# Nanobody variants against a calcineurin-like phosphoesterase domain-containing protein

The nanobody covers a largely helical surface of a calcineurin-like phosphoesterase domain-containing protein, where aromatic and aliphatic side chains lie among acidic residues and adjoining loops. All structures and changes in binding described here are computed predictions, and none has been checked by experiment.

Target sequence: MEGKRVIWFLGDVHGRFDHVIRLVKLHRPEAVVFLGDLECSLPLDMILRPIFDITEIWFIHGNHDSGFPAYWHNLYGCGLAERSLHGRVVEIAGYRIAGLGGTFESQVWLPGSPDTGIQSYADYLDRLAIRPQHEDIVATKKQHALSAIYPDDYFTLAMERADILICHEAPSCHPHGYSEIDELAQAMGAKMVVHGHHHDSLDYRSEWPRLGFEAHGVAFRSIMAIDGSVIN

Starting nanobody: QWQLVESGGGLVQAGGSLRLSCTASGFTFPPQLMGWYRQTAGNEREWVAFIMLSGSTGYADSVKGRFTISRDNAKNTVYLQMNSLKPEDTAVYYCATNNPDSEELFSWGQGTPVTVSS

Predicted structure:
């Protein structure tokens, strides 16, 4: 019961928030953390206003959150923009929680691919300026690259300590995960990693000894409390 | 107990190159994160470059394109190849590793001075 009221991790909601609002009103957790792919059709602070007085709201972005300018603006241009955990470690309900939003992308950094030399969004913009391209193509590339994982954000986190790492990408125990997520968690000393993106909740318990942390995936529009229980 | 031994510092003219080395010992498992900080008199240490056990790298804006970090895991050694050196690169360079089981964020070497003359 106590663990169910502390921190909730919210799997890829893809524009649906009714279940979050209902369950927060019912159970009154201390904090909720969105694991990306919110796809906000309205400013997030307008959507979640009914629960402002109940819980602390935190998030990371996913790759779908940079799919359209409106989604990004409704997330980062609203009154909850300061609640992004991307590239930061914040104390939430007594836990040091680190966040890494977005996805590895070949135009920036895809593990196992040749080094692009890009370390930041600013570097990516400089790279785009070298080649003449149609302005609509450039605008689309700039928009989509907002949610890429940049080495600068990754290494900023690697130089800090955390209890929990939340990320949109999965660690290596997922068939489409990355050992770079494992390494980040291990460098930070994190004992738990919670991920979204893949819309599944595979059982990673057999992998925990080799990883050195508890890995958890939160399924499509699902809610997992910090004690590992599913909230319904 | 972790020990970090740096080498390769010295005096070099602007536009020149140096290669720093740091060998780590005394750990049970290889450090996940190894790299370099630098410090000028009266300032805080600033990070320069880091490399993960798998080879993933990150660089400070002031050095990217000029410095290359690499790692030989069999020798527990990290290297910093410093090219196109500028007078503002003058500093004491410290090897660093993280140990997440320690109260200290980093274990540090004693530092190796680098002077870049104009």
């Amino acid at each position: 019961m106590e663990g169910k009221r502390v921190i909730w991790f919210l799997g890829d909601v893809h524009g649906r928030f009714d279940h979050v609002i209902r369950l927060v009103k019912l159970h009154r957790p201390e904090a909720v953390v969105f694991l990306g792919d919110l796809e906000c059709s309205l400013p997030l602070d307008m959507i979640l206003r009914p629960i402002f007085d109940i819980t602390e709201i935190w998030f990371i972005h996913g790759n779908h959150d940079s799919g359209f300018p409106a989604y990004w603006h409704n997330l980062y241009g609203c009154g909850l923009a300061e609640r992004s955990l991307h590239g930061r470690v914040v104390e939430i309900a007594g836990y040091r929680i680190a966040g890494l939003g977005g996805t590895f992308e070949s135009q920036v950094w895809l593990p196992g691919s040749p080094d692009t030399g890009i370390q930041s969004y600013a570097d990516y913009l400089d790279r785009l300026a070298i080649r003449p391209q149609h302005e609509d193509i450039v605008a689309t590339k700039k928009q989509h690259a907002l949610s890429a994982i940049y080495p600068d954000d990754y290494f900023t986190l690697a130089m800090e300590r955390a209890d929990i790492l939340i990320c949109h990408e999965a660690p290596s125990c997922h068939p489409h995960g990355y050992s770079e997520i494992d390494e980040l968690a291990q460098a930070m000393g994190a004992k738990m990693v919670v991920h979204g993106h893949h819309h599944d909740s595979l059982d990673y318990r057999s992998e925990w000894p080799r990883l050195g942390f508890e890995a958890h995936g939160v399924a499509f529009r699902s809610i997992m409390a910090i004690d590992g229980s599913v909230i319904n | 107990q972790w020990q970090l031994v740096e080498s390769g510092g010295g005096l070099v003219q602007a536009g020149g190159s140096l290669r720093l080395s740091c060998t780590a010992s005394g750990f049970t498992f290889p450090p996940q994160l190894m790299g370099w900080y630098r410090q000028t008199a009266g300032n805080e240490r600033e990070w320069v470059a880091f490399i993960m056990l798998s080879g993933s790298t990150g660089y400070a804006d002031s050095v990217k394109g000029r410095f290359t970090i690499s790692r030989d895991n069999a020798k527990n050694t990290v290297y910093l190849q410093m090219n196109s050196l500028k007078p503002e690169d003058t500093a004491v360079y410290y090897c660093a590793t993280n140990n997440p089981d320690s109260e200290e964020l980093f274990s540090w070497g004693q530092g190796t001075p680098v002077t870049v003359s104009s």

Residues are numbered sequentially along each chain, not by an antibody scheme. All mutations are in the binder.

## 1. G to L at position 58

G58, in CDR2, only grazes target Q119 and F155. Leucine is predicted to improve binding, and the mutation is kept. The new side chain rests against target Q119, P151, D152 and F155, probably filling space that glycine leaves empty. Among other shifts, binder D61 no longer lies near the like-charged target D152, which may also help.

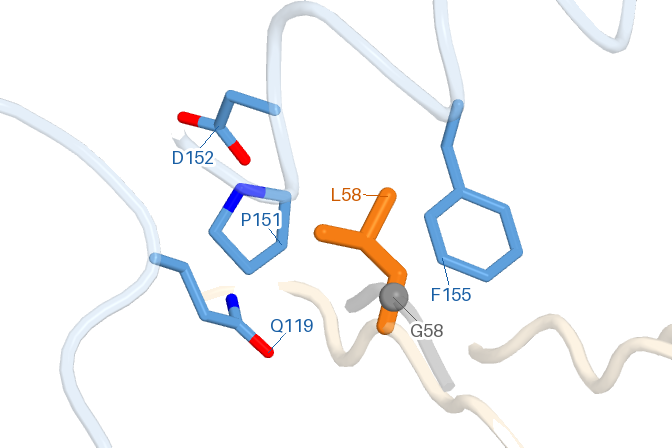
G to L at position 58, with the old residue in gray, the new one in orange, and target Q119, P151, D152 and F155 in blue. Dashes in these pictures mark polar contacts in a single prediction; the text counts only contacts that most of the models share.

## 2. L to F at position 33

L33, in CDR1, sits against a nonpolar patch formed by target F155, A158 and M159. With phenylalanine, computed binding goes down sharply, so leucine stays. The ring reaches the same residues, but binder Q32 loses a hydrogen bond to target Q186. The bulkier, more rigid side chain may fit poorly and displace its neighbor.

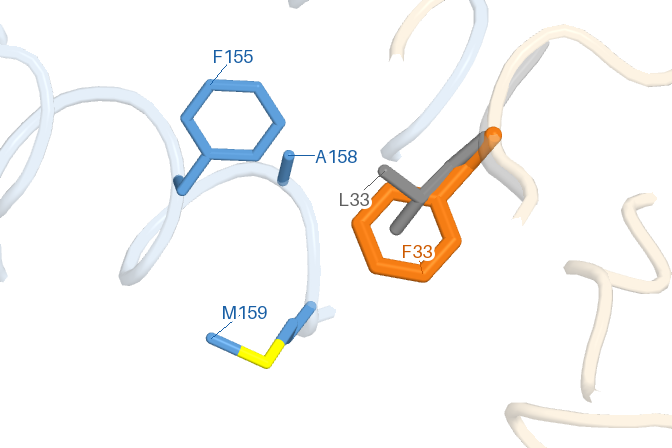
L to F at position 33, with target F155, A158 and M159.

## 3. L to R at position 58

Binder L58 contacts target Q119, P151, D152 and F155. Arginine is predicted to destabilize the complex substantially and is dropped. It forms a salt bridge with D152 and still meets F155, but loses Q119 and P151. The charge pair apparently cannot repay the lost packing and the cost of drawing arginine out of water.

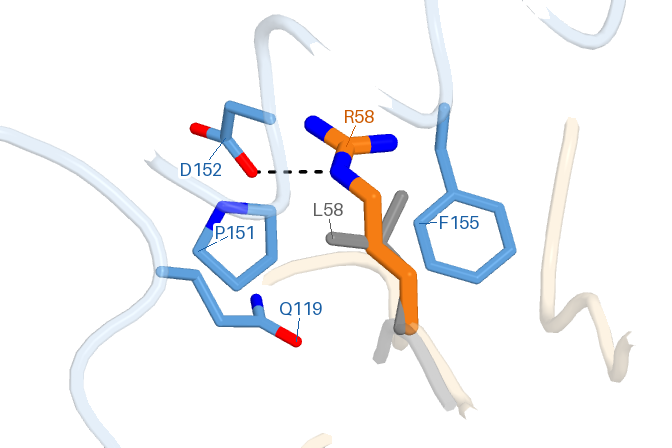
L to R at position 58, with target Q119, P151, D152 and F155.

## 4. L to F at position 33 and N to S at position 99

Binder L33 touches target F155, A158 and M159, while N99, in CDR3, hydrogen-bonds through its backbone to target R161. Predicted binding is greatly reduced, and neither mutation is kept. S99 preserves the backbone bond, whereas F33 loses A158 and binder Q32 again loses its bond to target Q186. Phenylalanine alone is similarly harmful in candidate 2, so it could explain the result; the effect of serine is unresolved.

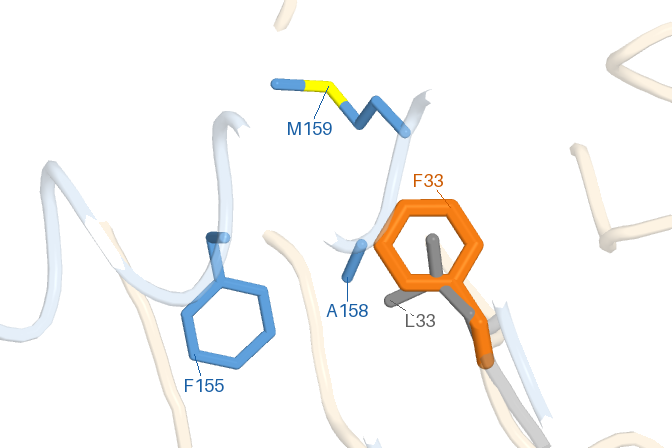
L to F at position 33, with target F155, A158 and M159.

## 5. N to E at position 98

N98, in CDR3, hydrogen-bonds to the backbone of target A187. Glutamate is predicted to weaken binding markedly, so asparagine remains. E98 touches A187 and gains a salt bridge with target R161, but the original hydrogen bond disappears, as does the backbone bond from binder E104 to R161. A likely reason is that an amide can donate a hydrogen bond to a backbone carbonyl and a carboxylate cannot.

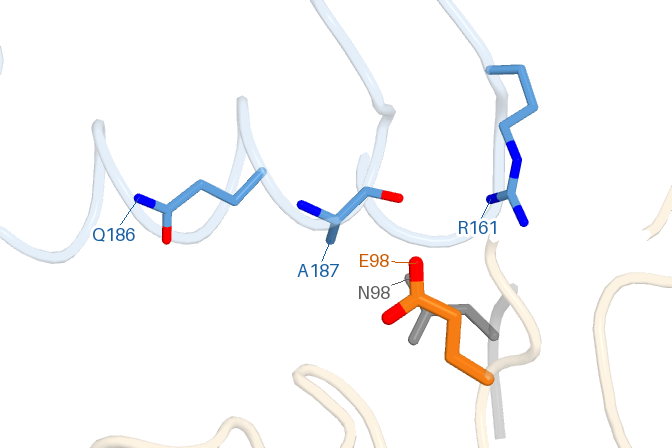
N to E at position 98, with target R161, Q186 and A187.

## 6. Q to I at position 32

Q32, in CDR1, lies against target Q186 and A187 and hydrogen-bonds to the former. Computed binding goes up with isoleucine, making this candidate the best design so far. I32 gives up the hydrogen bond but contacts target E183 as well as Q186 and A187. Covering alanine and the nonpolar stems of its neighbors seems worth more than the polar bond.

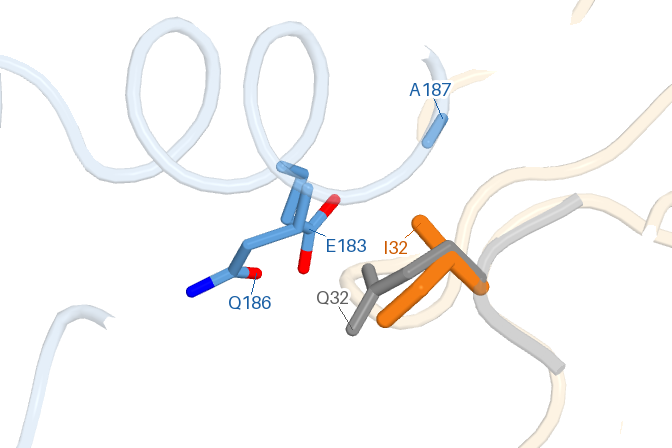
Q to I at position 32, with target E183, Q186 and A187.

## 7. E to D at position 104

E104, in CDR3, uses its backbone to hydrogen-bond with target R161. Predicted binding is essentially unchanged with aspartate, which is not adopted. The bond persists, as expected of a contact that depends little on side-chain length.

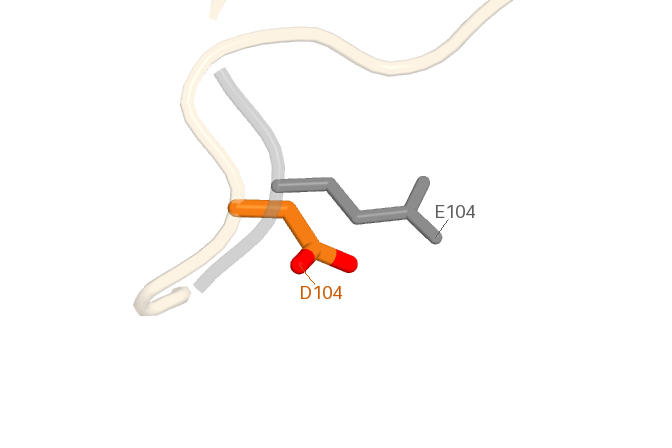
E to D at position 104, with no target residue near enough to show.

## 8. I to P at position 51

I51, in CDR2, makes only marginal contact with target F155. Proline is predicted to impair binding severely and is discarded. This candidate cannot be placed reliably on the target, so its contacts are unknown. Proline restricts the backbone and lacks an amide hydrogen, which may distort the strand leading into CDR2.

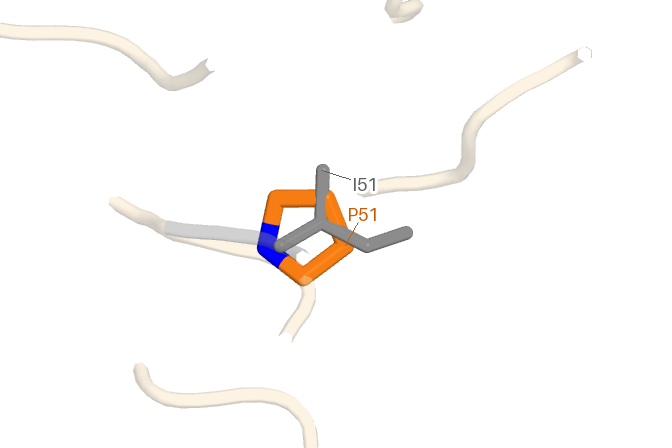
I to P at position 51, overlaid on the earlier design's pose, with no target residue near enough to show.

## 9. S to H at position 54

S54, in CDR2, hydrogen-bonds to target E183 through both backbone and side chain. Histidine leaves computed binding about level, and serine stays. H54 makes both kinds of bond and also reaches target Y154 and E180. Nearby binder residues gain contacts too, while binder L105 loses target M159, so gains and losses may cancel.

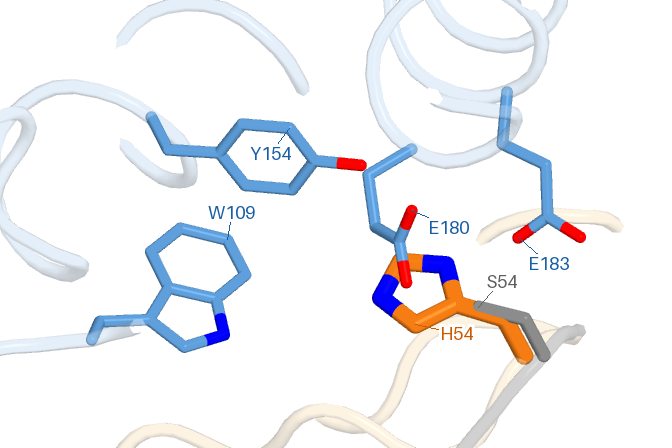
S to H at position 54, with target W109, Y154, E180 and E183.

## 10. I to F at position 51

Binder I51 scarcely reaches target F155. Phenylalanine is predicted to destabilize the complex greatly, and isoleucine is retained. F51 has no consistent contact with the target, and the interface contacts do not explain the loss. Together with the proline result, this suggests that I51 supports the shape of CDR2 from within the nanobody.

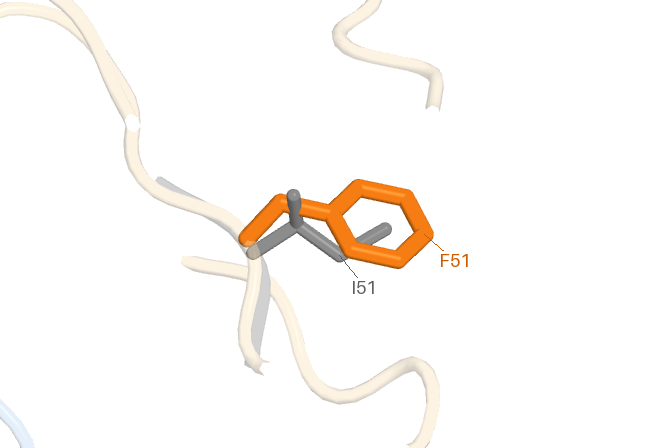
I to F at position 51, with no target residue near enough to show.

## 11. L to H at position 53

L53, in CDR2, just brushes target E183. Predicted binding is much the same with histidine, and the mutation is not carried forward. H53 makes equally little contact, suggesting that neither side chain contributes much to the interface.

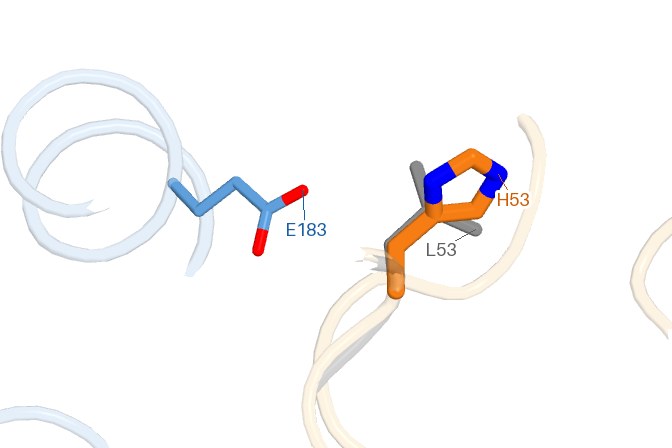
L to H at position 53, with target E183.

## 12. S to A at position 56 and F to R at position 106

S56, in CDR2, touches target W109, and F106, in CDR3, leans on target M159. Together the mutations are predicted to strengthen binding, and both enter the best design so far. A56 contacts target W109 and F155, while R106 hydrogen-bonds to the backbone of M159. Binder N99 and E104 lose their backbone bonds to target R161, and binder L105 loses M159. A methyl group may suit the aromatic surroundings, and arginine may anchor CDR3, but neither mutation is tested alone.

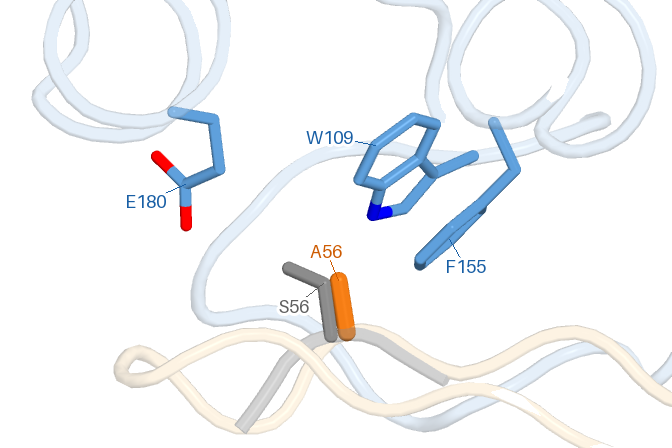
S to A at position 56, with target W109, F155 and E180.

## 13. S to R at position 54

Binder S54 holds target E183 by backbone and side-chain hydrogen bonds. Computed binding hardly moves with arginine, so serine remains. R54 lies along target S179 and E183 and keeps only the backbone bond, while some CDR3 contacts rearrange. Serine, histidine and arginine all share that bond, which may explain the tolerance here.

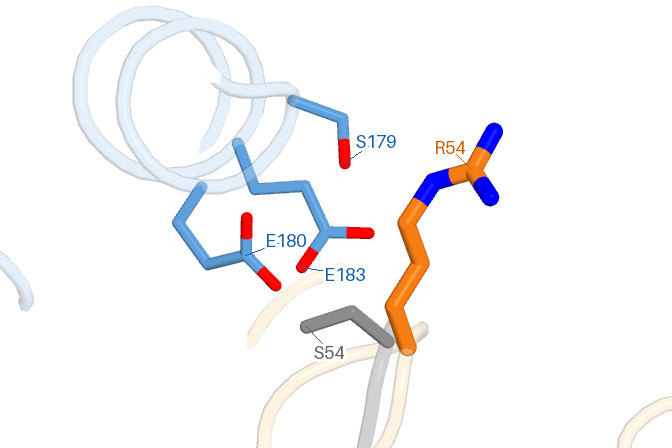
S to R at position 54, with target S179, E180 and E183.

## 14. L to P at position 58 and R to K at position 106

Binder L58 covers target Q119, P151, D152 and F155, and binder R106 bonds to the backbone of target M159. The pair is predicted to weaken binding drastically, and neither mutation is kept. No dependable model of the complex emerges. Proline plausibly disrupts the strand at position 58, although its effect cannot be separated from that of lysine.

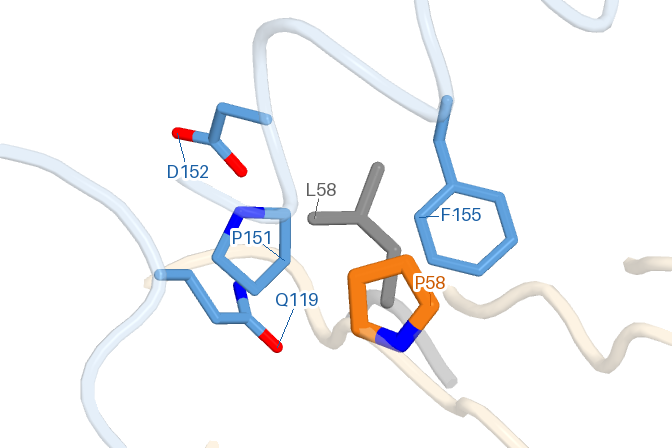
L to P at position 58, with target Q119, P151, D152 and F155.

## 15. L to I at position 58

In the best design so far, L58 nestles against target Q119, P151, D152 and F155. With isoleucine, predicted binding is effectively unchanged, and leucine stays. I58 meets the same residues, suggesting that size and nonpolar character matter more than where the side chain branches.

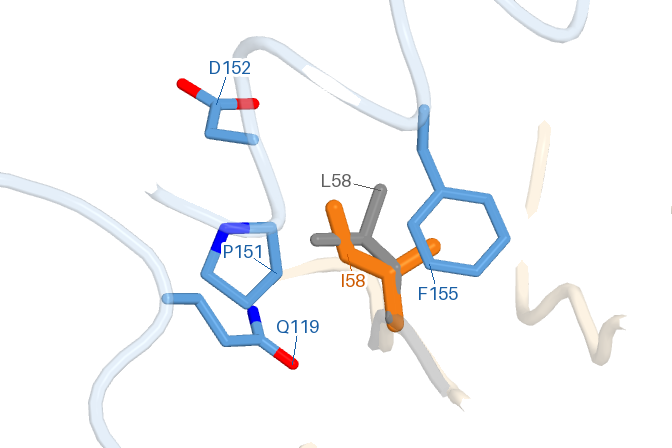
L to I at position 58, with target Q119, P151, D152 and F155.

## The resulting design and the target's preferences

Candidate 12 is the best overall, with a confidently modelled interface and predicted binding greatly improved over the start. It carries Q to I at position 32, S to A at position 56, G to L at position 58 and F to R at position 106.

Final nanobody: QWQLVESGGGLVQAGGSLRLSCTASGFTFPPILMGWYRQTAGNEREWVAFIMLSGATLYADSVKGRFTISRDNAKNTVYLQMNSLKPEDTAVYYCATNNPDSEELRSWGQGTPVTVSS

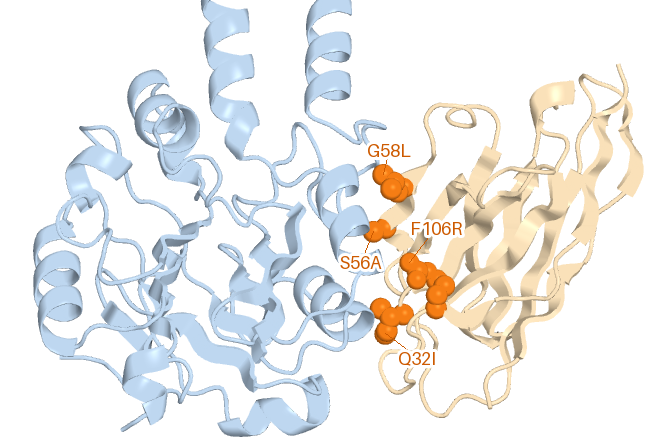
The final complex, with the target in pale blue, the binder in pale orange and side chains that differ from the start as orange spheres.

The predictions favor nonpolar coverage of the patch around target F155 and M159, supplied by binder L33, F50 and M52. They favor extending it with leucine or isoleucine at position 58 and isoleucine at position 32. Alanine at 56 and arginine at 106 are supported only as a pair.

Polar contacts surround this core. Binder N98 offers an amide to the target backbone, the CDR3 backbone engages target R161, and the backbone at position 54 bonds to target E183. Framework K64, which is never varied, pairs with target D123. Binder positions 53, 54 and 104 tolerate the substitutions tried.

The predictions argue against phenylalanine at binder position 33, phenylalanine or proline at 51, and probably proline at 58. They also disfavor arginine at 58 and glutamate at 98, where a new salt bridge comes at the expense of packing or hydrogen bonding.